The target is the SseB protein N-terminal domain-containing protein from Acinetobacter.

Target sequence: MSNLQQLFVQTQENYELIPDFIDQLLASEIYCLATQDKDKNVEFRILETPEGDQAIPFFIELETIQNDIGVDVEYIALNTRQFFEMTKGATLVLNPTSALSKEFQPEEIKAILEIDQIDSNNLSI

Starting nanobody (VHH), numbered sequentially along the chain: QVQLQESGGGLVQPGGSLRLSCAASGSTDGIKRMGWYRQPPGKQREWVATILMDGFIDYADSVKGRFAISRDNAKNTVYLQMNDLKPEDTAVYYCNALKAGPESWGQGTQVTVSS

This is the structural model for those sequences.
């Protein structure tokens, strides 16, 4: 279990850790079910939510994809910040095959990215 | 050790509907996904639909919009509602579950779509 995954689990009982988890998540590489065509377009696997809406899955650890979905499944690894930017406007779901999963609504993603940009701009002053 | 029991297969006319059921029993805590596969006559087994632990769903393109997977968590039972059935949907349908290690499979139920 990675340090990021351990921190995610800890947020269940220690909500004060959520900002630290988000910061580490944004700095981390994550894994998503996706293909890339010859024109550099990335196509993400899209799941249906229980309500019938769409969501894009992603995973903290490659091992989770391999164990829970399959070893031959196409995936890409990319930085979480880049993934959030590429999927702006979509609902995202972290670790959907695990007992602990997290939906990120589009407005949550937008807020996370706005706060991150503010912190980066302040450092340049 | 998950045991899977399919039911609901049968003979149906094109355009008809069937509902398959798959009851899971045994050590069912921690099932990561359940789903349906089918094996058409003379062909390899192919994926149809999956439902994940948190309730998220995915479908093969060939059945999207016609089939609906659902789960009753209290009964550890997964359903496949099959609408607008076509002759090419004729197959043995298998229920599948993943918990840890190898996937568990049911014995299969025959679906025949014929006029």

All structures and effects on binding described here come from computation, not from measurement.

## Round 1: Leu52 to Ile

Mutating Leu52 to Ile in the binder's CDR2 gives a predicted loss against the starting design. The mutation moves the branch of a hydrophobic side chain closer to the backbone. Neither version can be placed reliably on the target, so there are no contacts to explain the difference. The starting design remains the current lead.

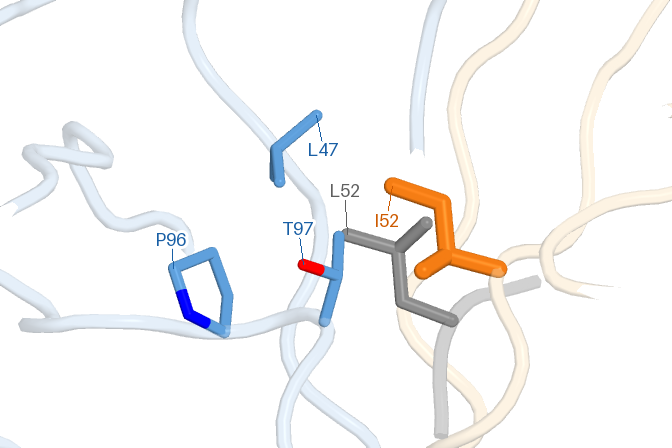
Binder Leu52 to Ile, with the old side chain in gray, the new one in orange and target Leu47, Pro96 and Thr97 in blue. In every panel, a dashed line is a polar contact in that particular model; a bond that most other predictions lack is treated as absent in the text.

## Round 2: Asp54 to Lys

Asp54 to Lys, also in CDR2, brings a large predicted gain. The nanobody, whose placement was uncertain with Asp, now settles on a defined site. Lys54 lies against target Ala99 and hydrogen bonds to its backbone and to target Ser101. A long side chain ending in a hydrogen bond donor probably suits this target loop better than a short, acidic one. The Lys54 design becomes the current lead.

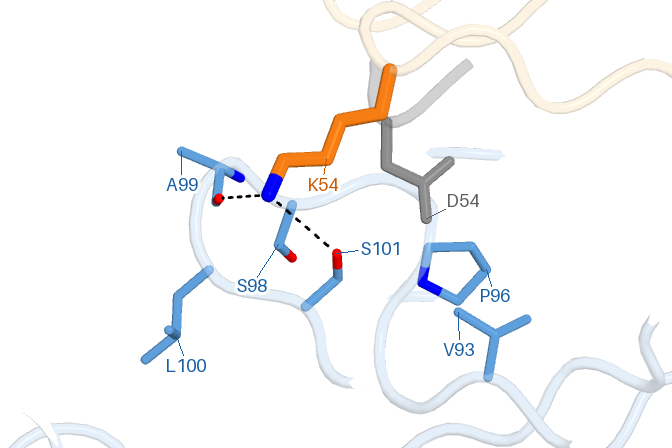
Binder Asp54 to Lys, shown with target Pro96, Ser98, Ala99 and Ser101.

## Round 3: Phe56 to Tyr

A predicted gain follows from mutating Phe56 to Tyr in CDR2. Both rings sit against target Leu47, Thr49, Pro50, Val93, Pro96 and Glu103, but Tyr also hydrogen bonds to Glu103. The likely benefit is that the hydroxyl finds a polar partner while the ring goes on covering a mostly nonpolar patch. Tyr56 is carried forward.

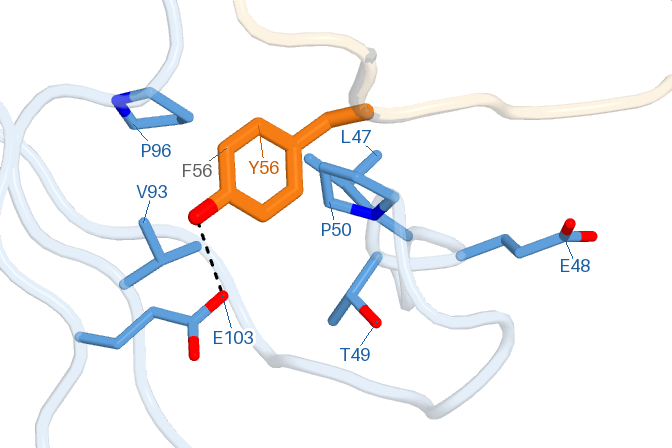
Binder Phe56 to Tyr among target Leu47, Thr49, Pro50, Val93, Pro96 and Glu103.

## Round 4: Ile57 to Leu

Changing Ile57 to Leu in CDR2 results in a predicted loss. The backbone hydrogen bond to the main chain of target Glu48 survives, Leu adds packing against that residue, and binder Arg33 now rests against target Ile69. These contacts do not account for the loss. The current lead keeps Ile57.

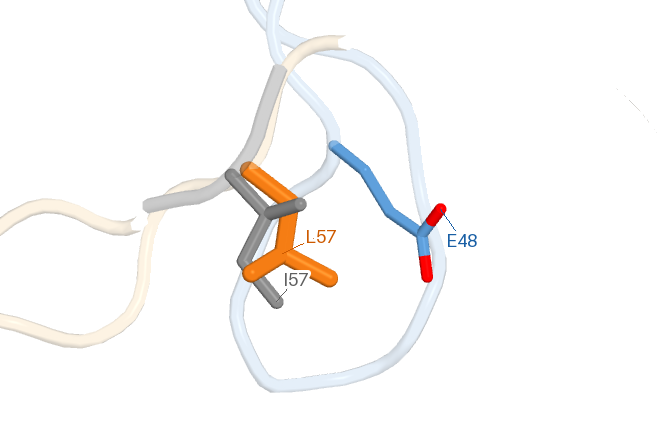
Binder Ile57 to Leu beside target Glu48.

## Round 5: Arg33 to Thr

In CDR1, Arg33 to Thr leaves predicted binding essentially unchanged. Arg hydrogen bonds to the backbones of target Asp68 and Ile69, whereas Thr reaches only that of Asp68. The binder also gives up the salt bridge from its Lys32 to target Asp68 and the packing of its Tyr56 against target Glu103.

In return, CDR3 makes new contacts: Leu98 meets target Ile69, and Gly101 forms a main-chain hydrogen bond with the backbone of target Asn67. These changes may roughly cancel. The mutation is not kept.

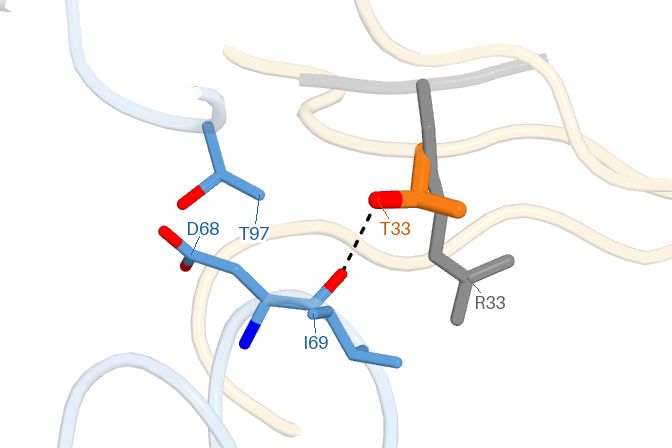
Binder Arg33 to Thr, with target Asp68, Ile69 and Thr97.

## Round 6: Arg33 to Gln

Arg33 to Gln comes out as a predicted loss. Gln only grazes target Asp68 and Ile69, where Arg makes hydrogen bonds to the backbone, and the salt bridge between binder Lys32 and target Asp68 disappears. Unlike Thr, Gln holds no bond to this backbone and brings no new contacts elsewhere, which may be why it fares less well. Arg33 stays.

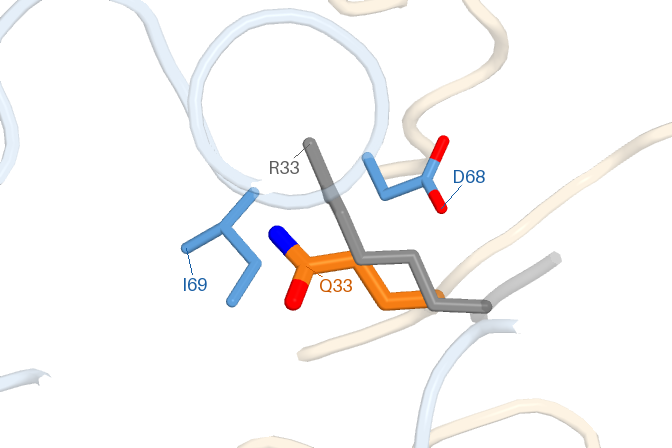
Binder Arg33 to Gln next to target Asp68 and Ile69.

## Round 7: Leu52 to Phe

The CDR2 mutation Leu52 to Phe yields a predicted gain. Leu touches target Pro96 and Thr97, while Phe keeps Thr97 and trades Pro96 for Ile69, in a target helix. Nearby, binder Met53 picks up target Ser98 and binder Ile57 packs against target Glu48, although binder Tyr56 loses touch with target Leu47.

The larger, flat ring plausibly helps by bridging the helix and the Thr97 loop, and the shifts of its neighbours may contribute. Phe52 joins Lys54 and Tyr56 in the current lead.

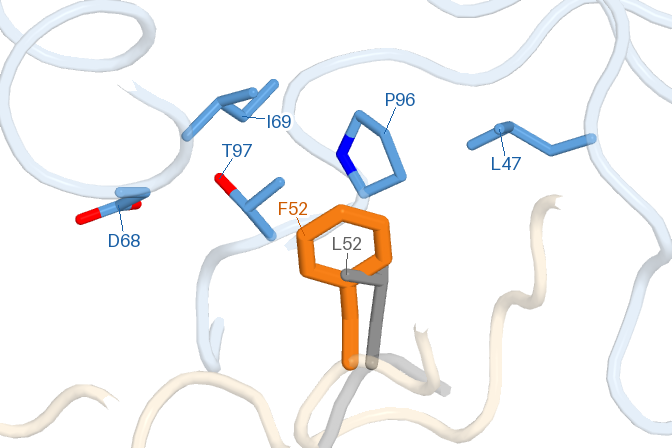
Binder Leu52 to Phe, shown with target Leu47, Asp68, Ile69, Pro96 and Thr97.

## Round 8: Tyr56 to Glu

Mutating Tyr56 to Glu causes a large predicted loss. Tyr covers target Thr49, Pro50, Val93, Pro96 and Glu103 and hydrogen bonds to Glu103, but Glu contacts only Leu47 and Pro50. Binder Lys54 also loses its bond to target Ser101, and binder Met53 and Ile57 lose their packing against target Ser98 and Glu48, respectively.

A carboxylate is probably a poor substitute for a ring on this largely nonpolar surface, and target Glu103 may repel it. The current lead retains Tyr56.

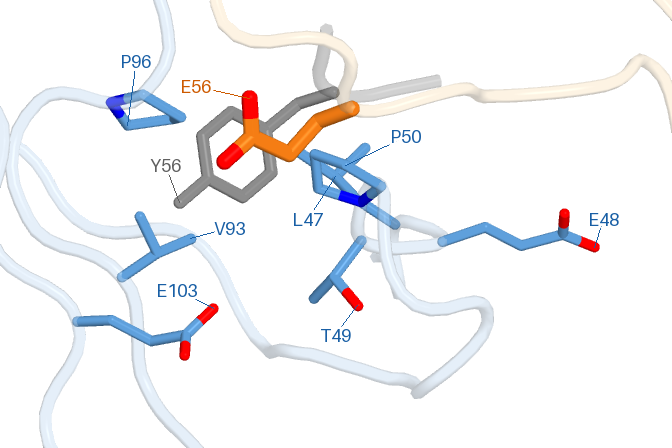
Binder Tyr56 to Glu among target Leu47, Thr49, Pro50, Val93, Pro96 and Glu103.

## Round 9: Ile57 to Thr

With Ile57 to Thr, the result is a predicted loss. The main-chain hydrogen bond with target Glu48 holds, but the smaller, more polar side chain no longer packs against that residue. Packing alone cannot explain the preference for Ile, since Leu makes this contact in round 4 and still falls short. The particular shape of Ile may help support the local backbone, and it stays in the current lead.

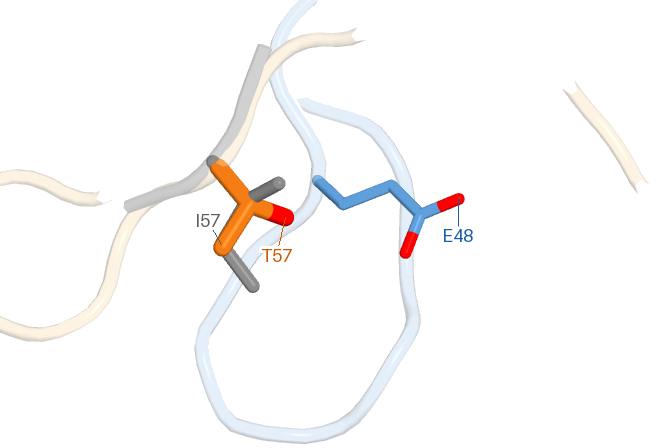
Binder Ile57 to Thr alongside target Glu48.

## Round 10: Gly55 to Leu

A large predicted loss comes with Gly55 to Leu in CDR2. Gly makes only glancing contact with target Glu48, Thr49 and Pro50, whereas Leu rests against Pro50, so the contacts offer no clear cause. Gly can adopt backbone angles that strain other residues, and the loop may need that freedom or lack room for a side chain. The mutation is dropped.

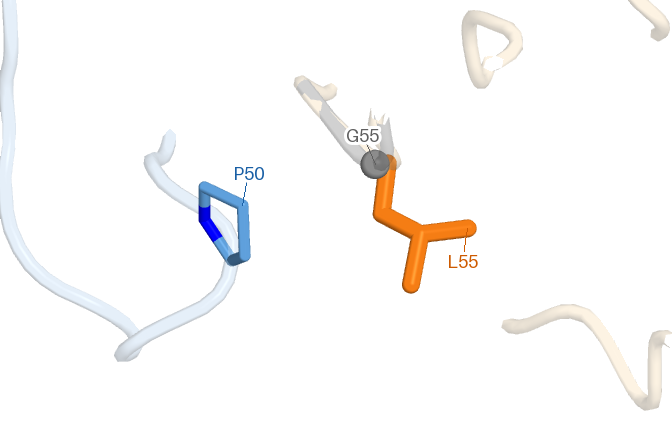
Binder Gly55 to Leu near target Pro50.

## Round 11: Asp58 to Ser

Asp58 to Ser, further along CDR2, produces a large predicted loss. Asp lies against target Arg45 and Leu47 and forms a salt bridge with Arg45, while Ser hardly reaches either. Binder Tyr56 regains target Leu47, and binder Ile57 stops packing against target Glu48. Removal of the charge pair is a likely cause, though this mutation removes packing as well. Asp58 is retained.

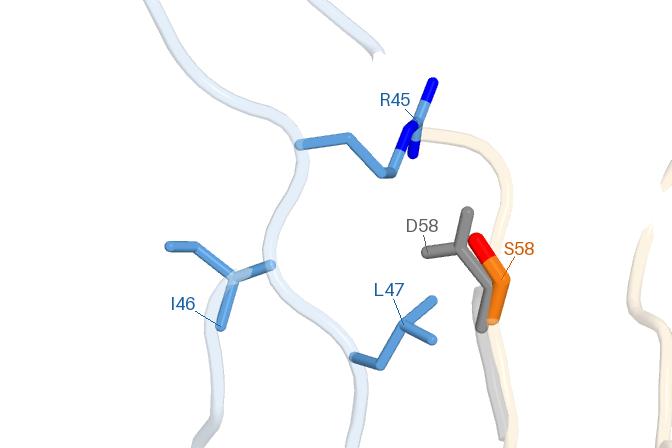
Binder Asp58 to Ser, with target Arg45, Ile46 and Leu47.

## Round 12: Asp58 to Ile

For Asp58 to Ile, the predicted loss is large. Ile preserves the packing against target Arg45 and Leu47 but cannot form the salt bridge. Elsewhere, binder Tyr56 gains target Leu47 and binder Met53 loses target Ser98. Taken with the Ser result, this suggests that filling the space is not enough and that the negative charge facing Arg45 is what matters. The current lead is unchanged.

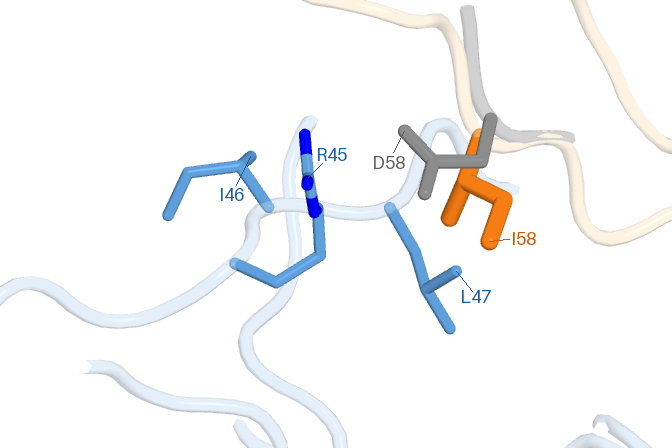
Binder Asp58 to Ile beside target Arg45, Ile46 and Leu47.

## Round 13: Phe52 to Met

Changing Phe52 to Met leads to a predicted loss. Met still touches target Thr97, but contacts Leu47 in place of Ile69. Binder Tyr56 also meets target Leu47, while binder Ile57 gives up its packing against target Glu48. Like Leu before it, Met misses the target helix, which supports the idea that reaching Ile69 is the ring's advantage. Phe52 stays.

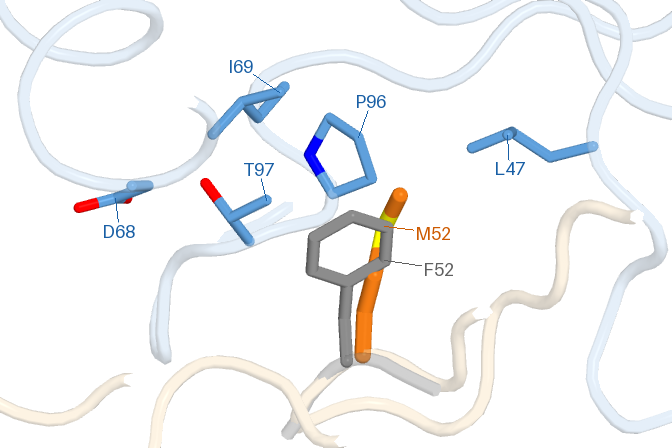
Binder Phe52 to Met, shown with target Leu47, Asp68, Ile69, Pro96 and Thr97.

## Round 14: Lys32 to Tyr

The CDR1 mutation Lys32 to Tyr registers a predicted loss. The salt bridge to target Asp68 gives way to simple packing against the same residue, and binder Met53 loses contact with target Ser98. An acidic side chain on a helix is presumably better matched by a positive charge than by a neutral ring. The current lead keeps Lys32.

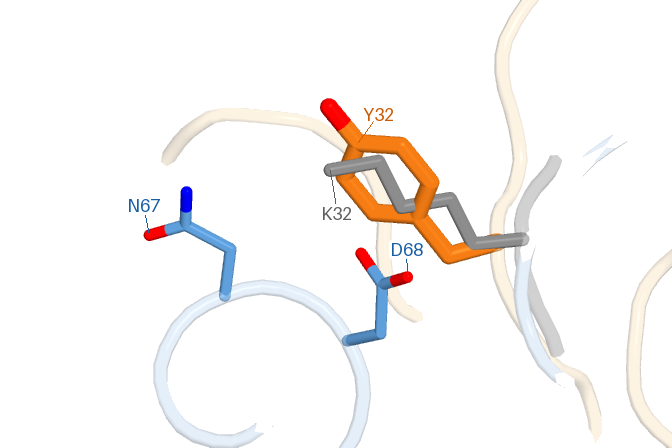
Binder Lys32 to Tyr next to target Asn67 and Asp68.

## Round 15: Met53 to Trp

A loss is predicted for Met53 to Trp in CDR2. Met lies along target Ser98 and Ala99, whereas Trp, despite its size, finds no consistent contact with the target. A slim, flexible chain can probably follow this loop in a way that a rigid indole cannot. Met53 remains in place.

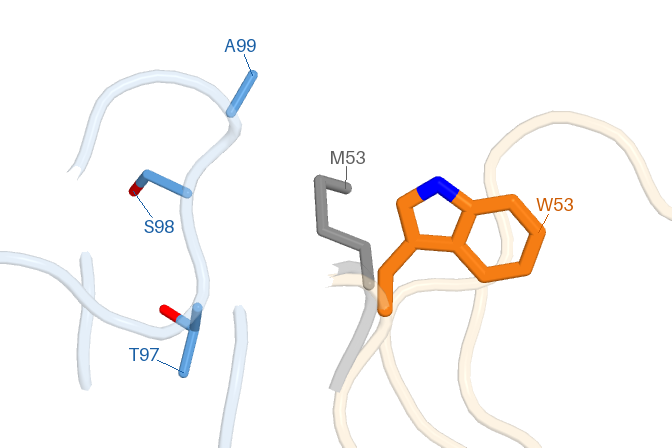
Binder Met53 to Trp, with target Thr97, Ser98 and Ala99.

## Round 16: Lys54 to Gly

Lys54 to Gly gives a predicted loss. Removing the side chain takes away the packing against target Ala99 and the hydrogen bonds to its backbone and to Ser101, leaving only faint contact with target Pro50 and Pro96. Binder Met53 also slips off target Ser98. As in round 2, the reach and donor group of Lys appear to matter, and it is retained.

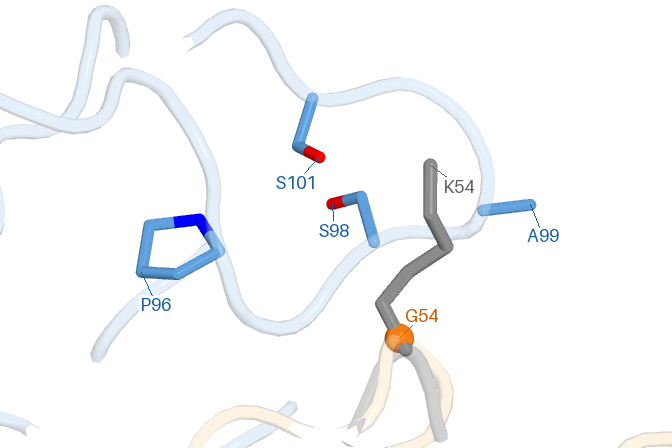
Binder Lys54 to Gly near target Pro96, Ser98, Ala99 and Ser101.

## Round 17: Asp58 to Tyr

Mutating Asp58 to Tyr brings a large predicted loss. The ring lies against target Arg45 and Leu47, as Asp does, but the salt bridge is gone, and binder Arg33 loses its hydrogen bond to the backbone of target Ile69. Small polar, aliphatic and aromatic replacements all fare poorly here, pointing to the missing charge as their shared problem. Asp58 stays.

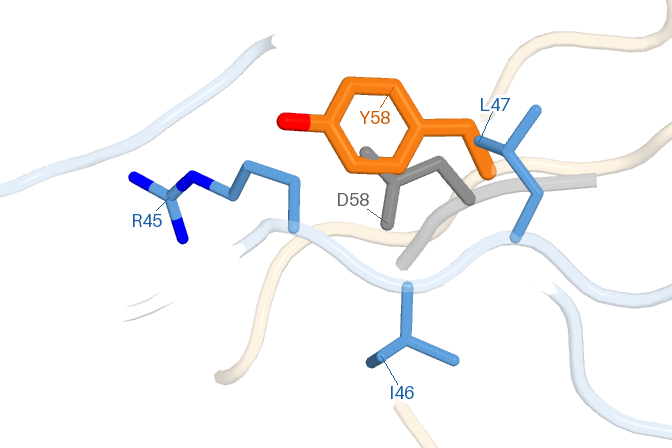
Binder Asp58 to Tyr alongside target Arg45, Ile46 and Leu47.

## The final design and what the target favors

The best design overall is the lead from round 7, which combines Leu52 to Phe, Asp54 to Lys and Phe56 to Tyr. It shows a large predicted gain over the start and has a confidently modelled interface.

Final sequence: QVQLQESGGGLVQPGGSLRLSCAASGSTDGIKRMGWYRQPPGKQREWVATIFMKGYIDYADSVKGRFAISRDNAKNTVYLQMNDLKPEDTAVYYCNALKAGPESWGQGTQVTVSS

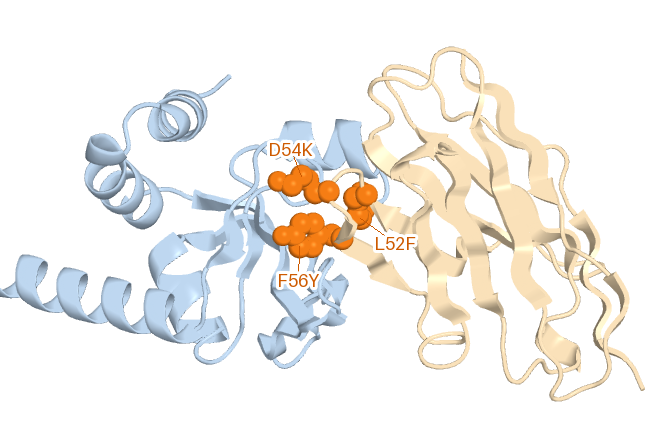
The whole final complex, with the target in pale blue, the binder in pale orange and the side chains that differ from the start as orange spheres.

The predictions favor an interface carried mainly by CDR2, with aromatic rings at its center. Binder Phe52 spans target Ile69 and Thr97, and binder Tyr56 covers the patch around target Pro50, Val93 and Pro96 while hydrogen bonding to Glu103. Beside them, a flexible Met53 follows target Ser98 and Ala99. Binder position 57 pairs its backbone with target Glu48 and does best as Ile, and position 55 is better left as Gly.

Around this center, the predictions favor matched polar groups on the binder: an acid at 58 for target Arg45, a long donor such as Lys at 54 for target Ala99 and Ser101, and a positive charge at 32 for target Asp68. Position 33 does best when it hydrogen bonds to the backbone of target Asp68, as both Arg and Thr do. The backbone of binder Tyr59 bonds to target Arg45 and binder Leu98 rests against target Asp68, but neither position is tested by mutation.

The changes to avoid most, judging by the predicted losses, are removing the charge at binder position 58, replacing the ring at 56 with an acid and putting a bulky residue such as Leu at 55. Extra size is no reliable route to tighter predicted binding, and at both 32 and 58 packing fails to make up for a lost salt bridge.